Side-chain substitutions in a nanobody against a RelE/ParE family toxin

The target is a type II toxin-antitoxin system RelE/ParE family toxin from Holophagaceae.

Target sequence: MATLKILFTDRALREMREILGFIAQDNPGAASDLAEQIMKSLDNKARFPKSGRRIPEAPDHPARELILPPCRIFYSMNEKALHVLGLIRSEQQFLLSRLGH

Starting nanobody, numbered sequentially along the chain: QVKLEESGGGLVQAGGSLRLSCAASERSLSRYAMAWFRQAPGAEREFVAVIRGSDGSTYYADSVKGRFTISRDNAKVTVYLQMNNLKREDTAVYFCAVSKMDLLLYIDQTYDYWGQGTQVTVSS

Co-folded model of the target and the binder:
Amino acid sequence: MATLKILFTDRALREMREILGFIAQDNPGAASDLAEQIMKSLDNKARFPKSGRRIPEAPDHPARELILPPCRIFYSMNEKALHVLGLIRSEQQFLLSRLGH
Amino acid sequence: QVKLEESGGGLVQAGGSLRLSCAASERSLSRYAMAWFRQAPGAEREFVAVIRGSDGSTYYADSVKGRFTISRDNAKVTVYLQMNNLKREDTAVYFCAVSKMDLLLYIDQTYDYWGQGTQVTVSS
Repeated sequence: MATLKILFTDRALREMREILGFIAQDNPGAASDLAEQIMKSLDNKARFPKSGRRIPEAPDHPARELILPPCRIFYSMNEKALHVLGLIRSEQQFLLSRLGH
Repeated sequence: QVKLEESGGGLVQAGGSLRLSCAASERSLSRYAMAWFRQAPGAEREFVAVIRGSDGSTYYADSVKGRFTISRDNAKVTVYLQMNNLKREDTAVYFCAVSKMDLLLYIDQTYDYWGQGTQVTVSS
């Protein structure tokens, strides 16, 4: 099976830095563990990109979500790459604009 | 301006060794993760190894485990890559990089500062 290249949007990078940085201030080990889990989960989606579900709040949008508490991770794909569109904490309200609209 | 300068590359026979160095221009970088990536001609840049500034923990790509060792001298803000038992597949330009997240990450987009690269060529 072909594995898609993982590419982050500028928004997704910023959101990942914010979440991991906040956790790392008080618990660097937890931040490191979450970072590892994020990358392992994204590697899995890079192999099986259609395995993520549609976003419940926007079911007609082509992006998919990956649930990794405390995060929701949004991504899309084409034939060459998996694009990470954003990351939010699970308690944050989803807004369609977060996907680049 | 932050600068990263790699050195120590060159031509080496298969089975040989090289030690790469990367000097950072600013001492404040000593608290951040420092990593090596490499790019062979016609290939995508790939992760090699990373060391955390905060605790010195390390992570390696599977292709180099057991042959390469990343280390750092925080007094000089220098990271090293000791490369042993070199193979033809190790031929590439090697890049030093720094991430302000200070985590063991292997995606190049998570790195903030990059060196110019040093060529390593392994002959058969």

All complexes described here are computed models, so the outcomes are predictions rather than measurements.

1. The nanobody takes leucine in place of Arg52 in CDR2 and, in CDR3, leucine in place of Met101, asparagine in place of Leu105 and aspartate in place of Tyr106. It scores far below the start, with no reliable pose. Leu105 and Tyr106 originally cover target Met39, and Tyr106 hydrogen-bonds to target Asp43, so lost hydrophobic contact and charge repulsion are plausible causes.

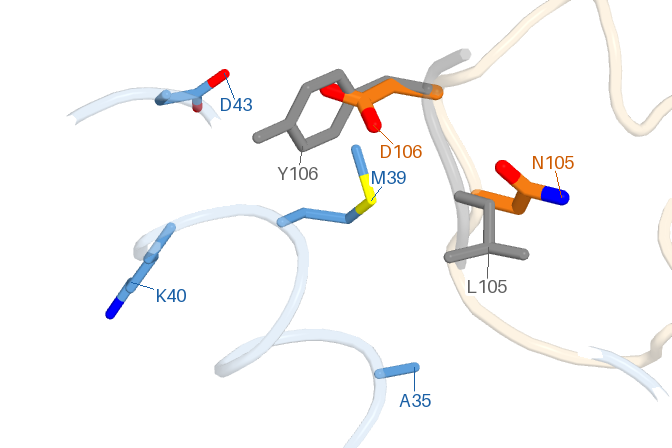
Asp106 and Asn105 are overlaid on the earlier pose near target Met39 and Asp43, with old side chains gray, new ones orange and target residues blue. Here and below, any dashes link polar atoms that lie close in one sampled model; some don't hold up in repeat predictions, and the text doesn't count them.

2. With tyrosine in place of Met101 and glutamate in place of Tyr106, the design ranks far worse than the start. Its placement is uncertain, but a rigid ring may fit poorly where methionine lies against target Met16 and Arg17, and an acid again risks repelling target Asp43.

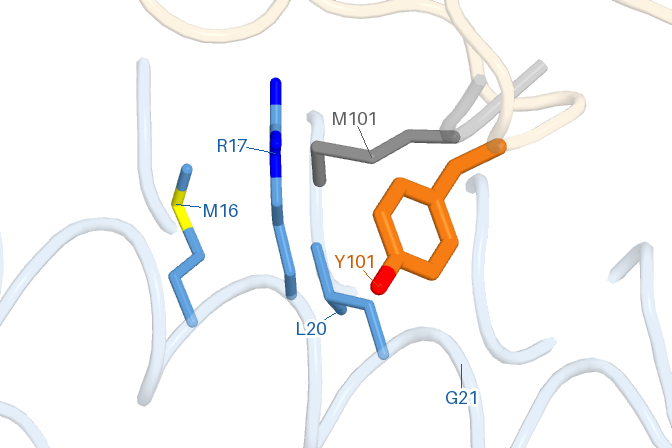
Tyrosine replaces Met101 beside target Met16, Arg17 and Leu20.

3. Lysine in place of Arg52, glycine in place of Tyr106, glutamate in place of Gln109 and asparagine in place of Asp112 are predicted to destabilize the complex greatly. No dependable pose emerges. The substitutions remove the ring against target Met39 and the charge paired with target Arg17, and may disturb Gln109's hydrogen bond to the target Phe8 backbone.

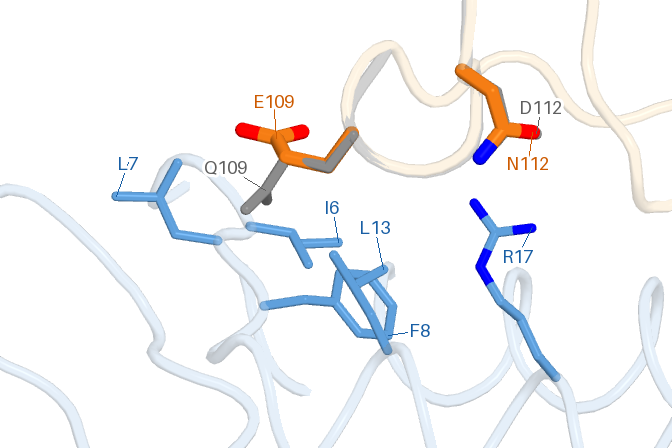
Glu109 and Asn112 are laid onto the earlier pose near target Phe8 and Arg17.

4. Serine in place of Leu103 and tyrosine in place of Asp112 score far below the start. The model cannot settle on a pose. Serine probably cannot match leucine's packing against target Leu20 and Ser32, and tyrosine cannot keep the salt bridge to target Arg17.

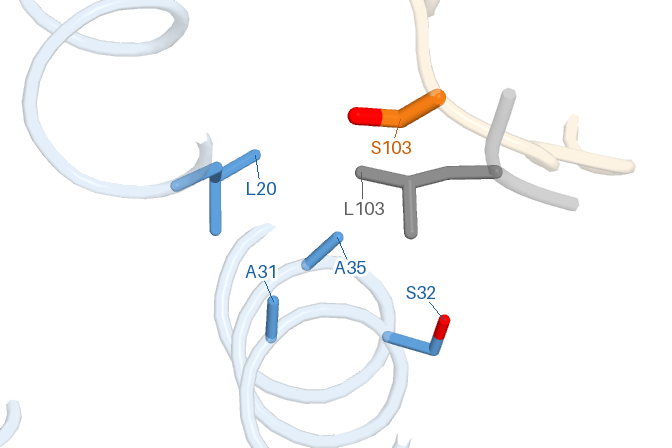
Serine replaces Leu103 near target Leu20 and Ser32.

5. With phenylalanine in place of Leu105 and valine in place of Thr110, the design ranks better and becomes the running best. Where leucine meets target Met39, the ring also reaches target Met16, Leu20 and Ala35, apparently filling a hydrophobic patch between helices. Position 110 keeps its backbone hydrogen bond to target Arg17. The contacts point toward the ring, though neither substitution is tested alone.

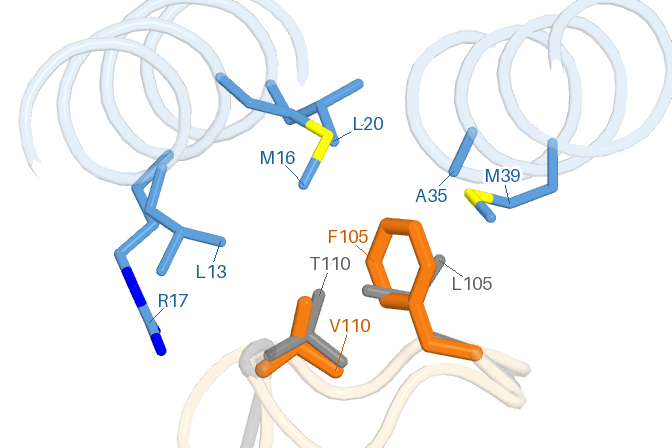
Phe105 and Val110 replace leucine and threonine among target Met16, Arg17, Leu20 and Met39.

6. Isoleucine in place of Leu103, phenylalanine in place of Ile107, lysine in place of Gln109 and aspartate in place of Val110 rank far worse than the running best. There is no trustworthy pose to inspect. Ile107 and Gln109 both lie against the target strand at Phe8, where extra bulk or charge may be hard to accommodate.

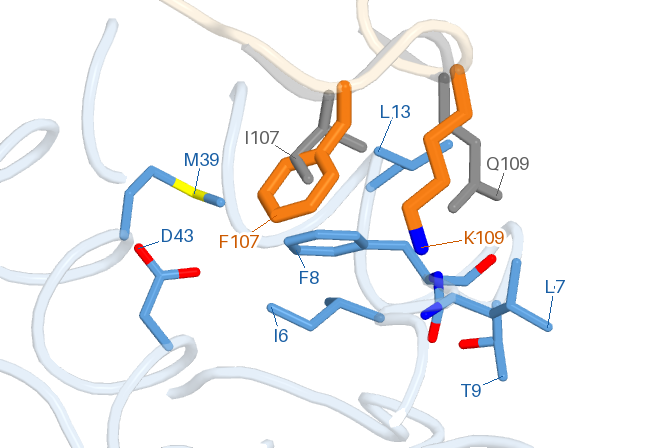
Lys109 and Phe107 are superimposed on the earlier pose by target Leu7, Phe8 and Met39.

7. Putting leucine in place of Phe105 and serine in place of Tyr106 is predicted to destabilize the complex. Leucine retains target Ala35 and Met39 but loses Met16 and Leu20. Serine only grazes target Met39 and gives up tyrosine's hydrogen bonds, so both substitutions thin the interface.

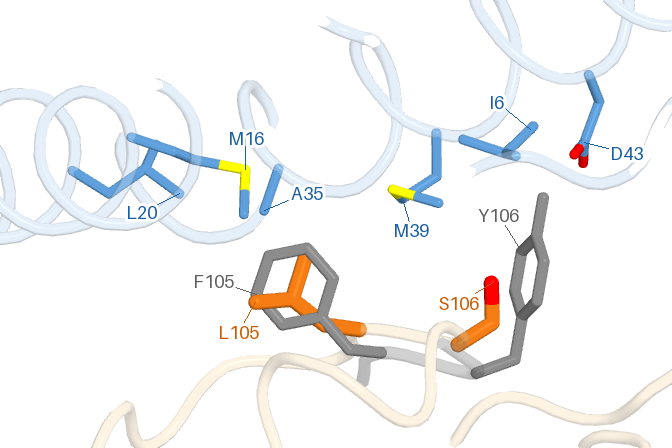
Leu105 and Ser106 replace the aromatic residues near target Leu20, Met39 and Asp43.

8. A design with threonine in place of Phe105 and leucine in place of Ile107 scores below the running best. Threonine hardly reaches target Met39, and Leu107 trades target Phe8 and Met39 for Ile6. Contacts shift elsewhere too: binder Arg52 gains a salt bridge to target Glu36, while binder Glu44 loses one to target Lys5. The gains apparently cannot repay the lost packing.

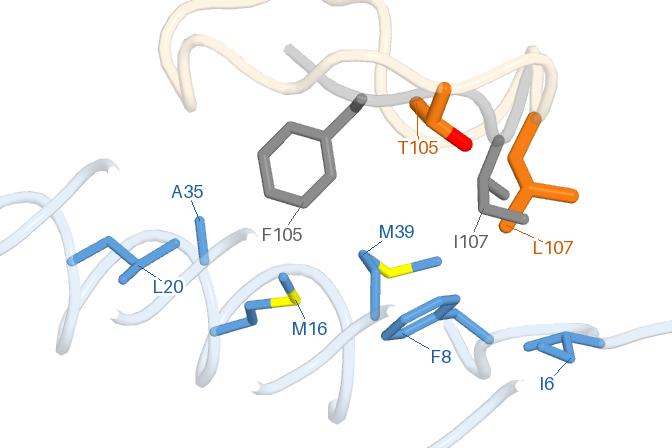
The Leu107 and Thr105 substitutions appear with target Ile6, Phe8 and Met39.

9. Phenylalanine in place of Leu103 and alanine in place of Ile107 score about level with the running best and are not kept. The ring adds target Leu20 and Ala31 to the Ser32 and Ala35 contacts, while alanine nearly lets go of target Phe8 and Met39. A gain and a loss may be cancelling.

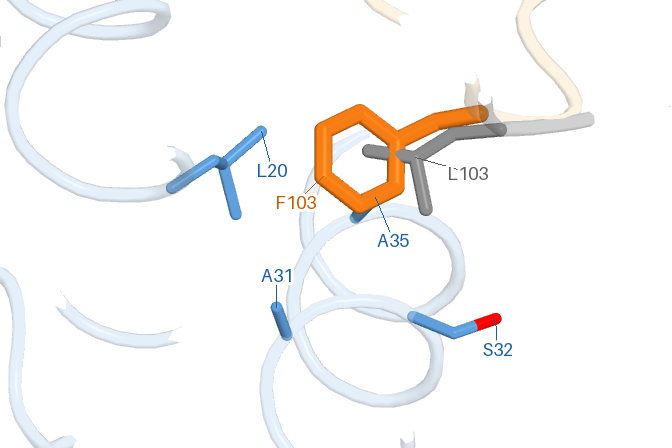
Phenylalanine replaces Leu103 beside target Leu20, Ala31, Ser32 and Ala35.

10. Asparagine in place of Ser99, phenylalanine in place of Leu103, leucine in place of Tyr106 and threonine in place of Val110 are predicted to stabilize the complex, and all carry forward. Phe103 makes the same broader contact, now with Ile107 intact. Leu106 stays against target Met39 without tyrosine's hydrogen bonds, suggesting that they are dispensable. Asn99 has no persistent target contact, and Thr110 only brushes the surface. In the binder framework, Arg45 gains a backbone hydrogen bond to target Lys5 as Glu44 loses its salt bridge. No single substitution can take the credit.

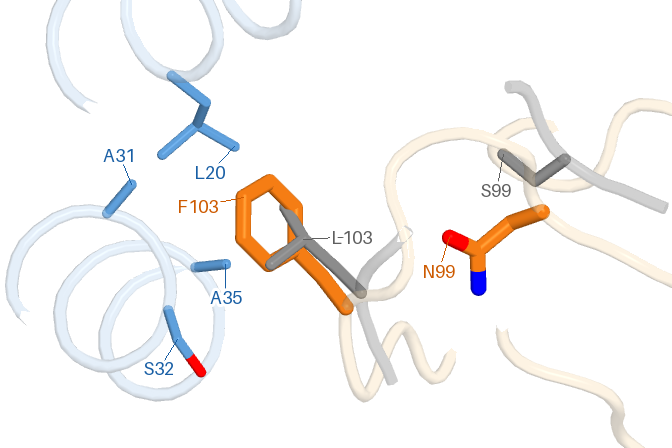
The Phe103 and Asn99 substitutions are shown with target Leu20, Ala31, Ser32 and Ala35.

11. With alanine in place of Ile107 and arginine in place of Tyr111, the design ranks far worse. It cannot be placed reliably. Alanine probably forfeits packing against target Ile6, Phe8 and Met39, and arginine would bring a like charge near target Arg17.

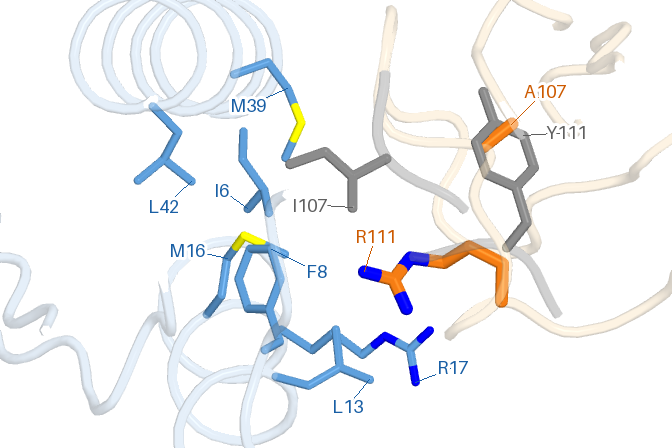
Ala107 and Arg111 are overlaid on the earlier pose near target Phe8, Arg17 and Met39.

12. Methionine in place of Phe105 and aspartate in place of Ile107 score far below the running best. The pose is unresolved, but burying a carboxylate among target Ile6, Phe8 and Met39 should be costly, and flexible methionine may be a poor stand-in for the ring.

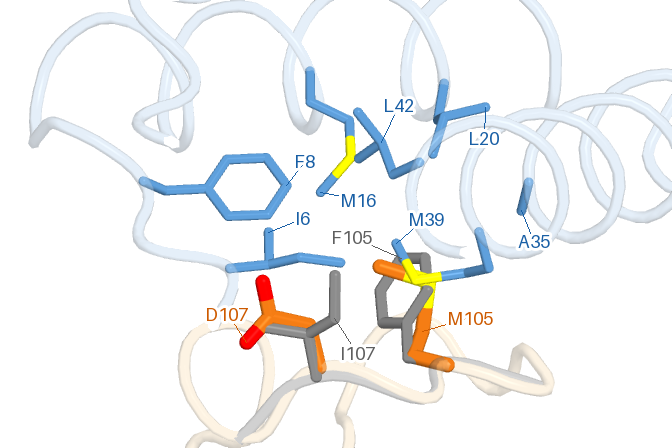
Met105 and Asp107 are set on the earlier pose among target Ile6, Phe8, Met16 and Met39.

13. Valine in place of Leu29, in CDR1, and valine in place of Ile107 rank better, giving a new running best. Val107 keeps target Ile6, Phe8 and Met39 with a smaller, still beta-branched side chain. Position 29 has no steady contact before or after, and binder Leu104 loses its packing against target Glu36. These contacts do not explain the improvement.

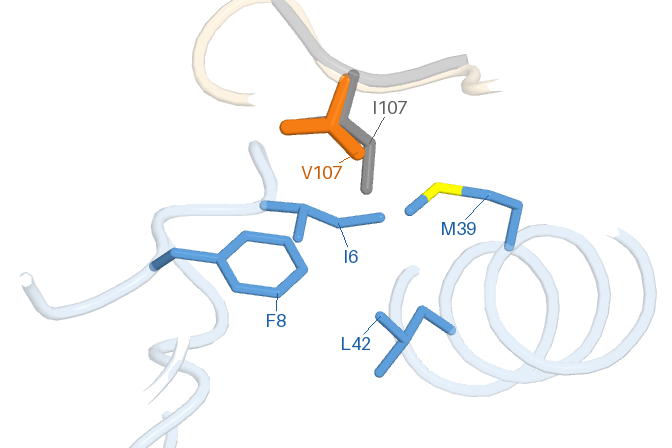
Valine replaces Ile107 beside target Ile6, Phe8 and Met39.

14. Tyrosine in place of Arg52, histidine in place of Phe105, phenylalanine in place of Tyr111 and leucine in place of Asp112 are predicted to destabilize the complex severely. No convincing pose remains. Histidine is probably too polar for target Met16, Leu20 and Met39. Leucine cannot pair with target Arg17, and Arg52's hydrogen bond to target Ser32 is also at risk.

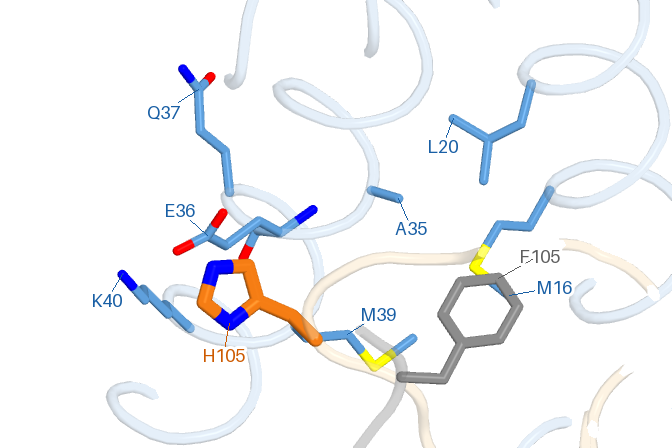
His105 is laid onto the earlier pose near target Met16, Leu20 and Met39.

15. The design with tryptophan in place of Met101, valine in place of Phe103 and glycine in place of both Thr110 and Tyr111 ranks far worse. Its geometry is uncertain. Valine is probably too short to span target Leu20, Ala31, Ser32 and Ala35, and adjacent glycines may loosen CDR3.

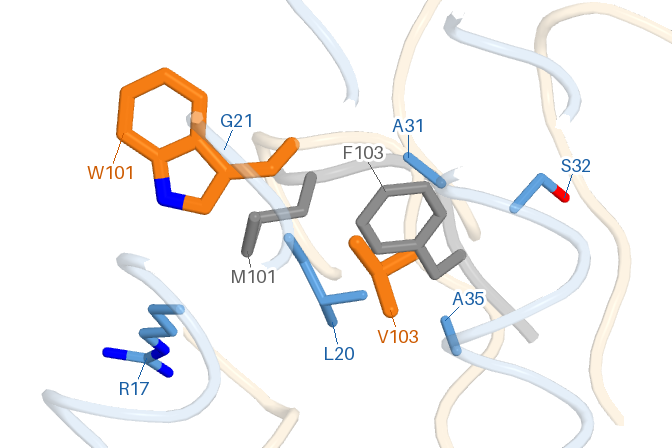
Trp101 and Val103 are superimposed on the earlier pose by target Arg17, Leu20 and Ser32.

16. Methionine in place of Leu104, valine in place of Phe105, isoleucine in place of Leu106 and histidine in place of Tyr111 score far below the running best. No reliable pose results, although positions 104 to 106 remain hydrophobic. Shape presumably matters too, since valine lacks the ring's reach toward target Met16 and Leu20.

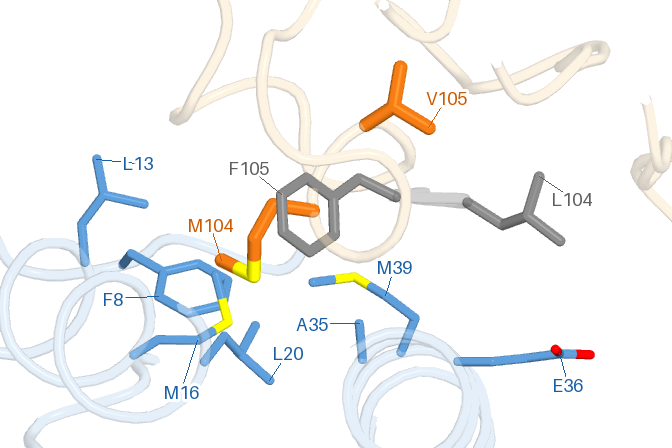
Met104 and Val105 are overlaid on the earlier pose near target Met16, Leu20, Glu36 and Met39.

17. With tryptophan in place of Met101 and arginine in place of Leu106, the design ranks far worse. Tryptophan keeps target Arg17 but exchanges Leu20 for Gly21, while arginine retains target Met39 and forms a salt bridge to Asp43. Binder Glu44 regains its bridge to target Lys5, but binder Arg45 and Asp108 lose their bonds to that lysine, and binder Tyr59 leaves target Lys40. The new charge pairs seem not to offset these losses.

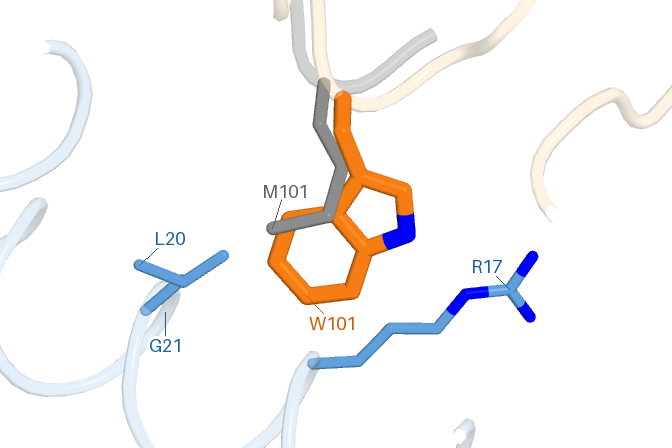
Tryptophan replaces Met101 beside target Arg17, Leu20 and Gly21.

The best overall is design 13, which ranks far better than the start and has a confidently predicted interface. It carries Val29, Asn99, Phe103, Phe105, Leu106 and Val107, with position 110 back at threonine.

Final sequence: QVKLEESGGGLVQAGGSLRLSCAASERSVSRYAMAWFRQAPGAEREFVAVIRGSDGSTYYADSVKGRFTISRDNAKVTVYLQMNNLKREDTAVYFCAVNKMDFLFLVDQTYDYWGQGTQVTVSS

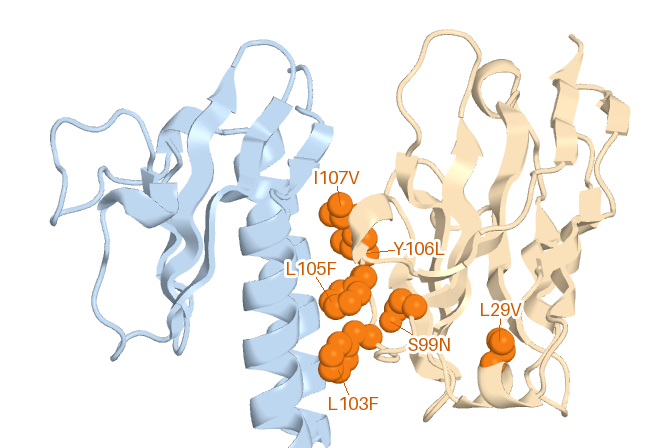
The final complex has the target in pale blue, the binder in pale orange and side chains that differ from the start as orange spheres.

The predictions favor a hydrophobic CDR3 fitted to the target's helices and neighboring strand. They prefer phenylalanine at 103, over target Leu20, Ala31, Ser32 and Ala35, and at 105, against target Met16, Leu20 and Met39. Leucine suffices at 106 beside target Met39, and a compact branched residue such as valine suits 107, against target Ile6 and Phe8.

Around this core, the favored designs keep Met101 against target Arg17, Asp112 paired with that arginine, and Gln109 hydrogen-bonded to the target Phe8 backbone. In the final model, binder Arg45 and Asp108 also hold target Lys5. Because substitutions always come in groups, the cautions are inferences: avoid charges at 106 and 107, small or polar residues at 103 and 105, bulky aromatics at 101, and loss of the acid at 112.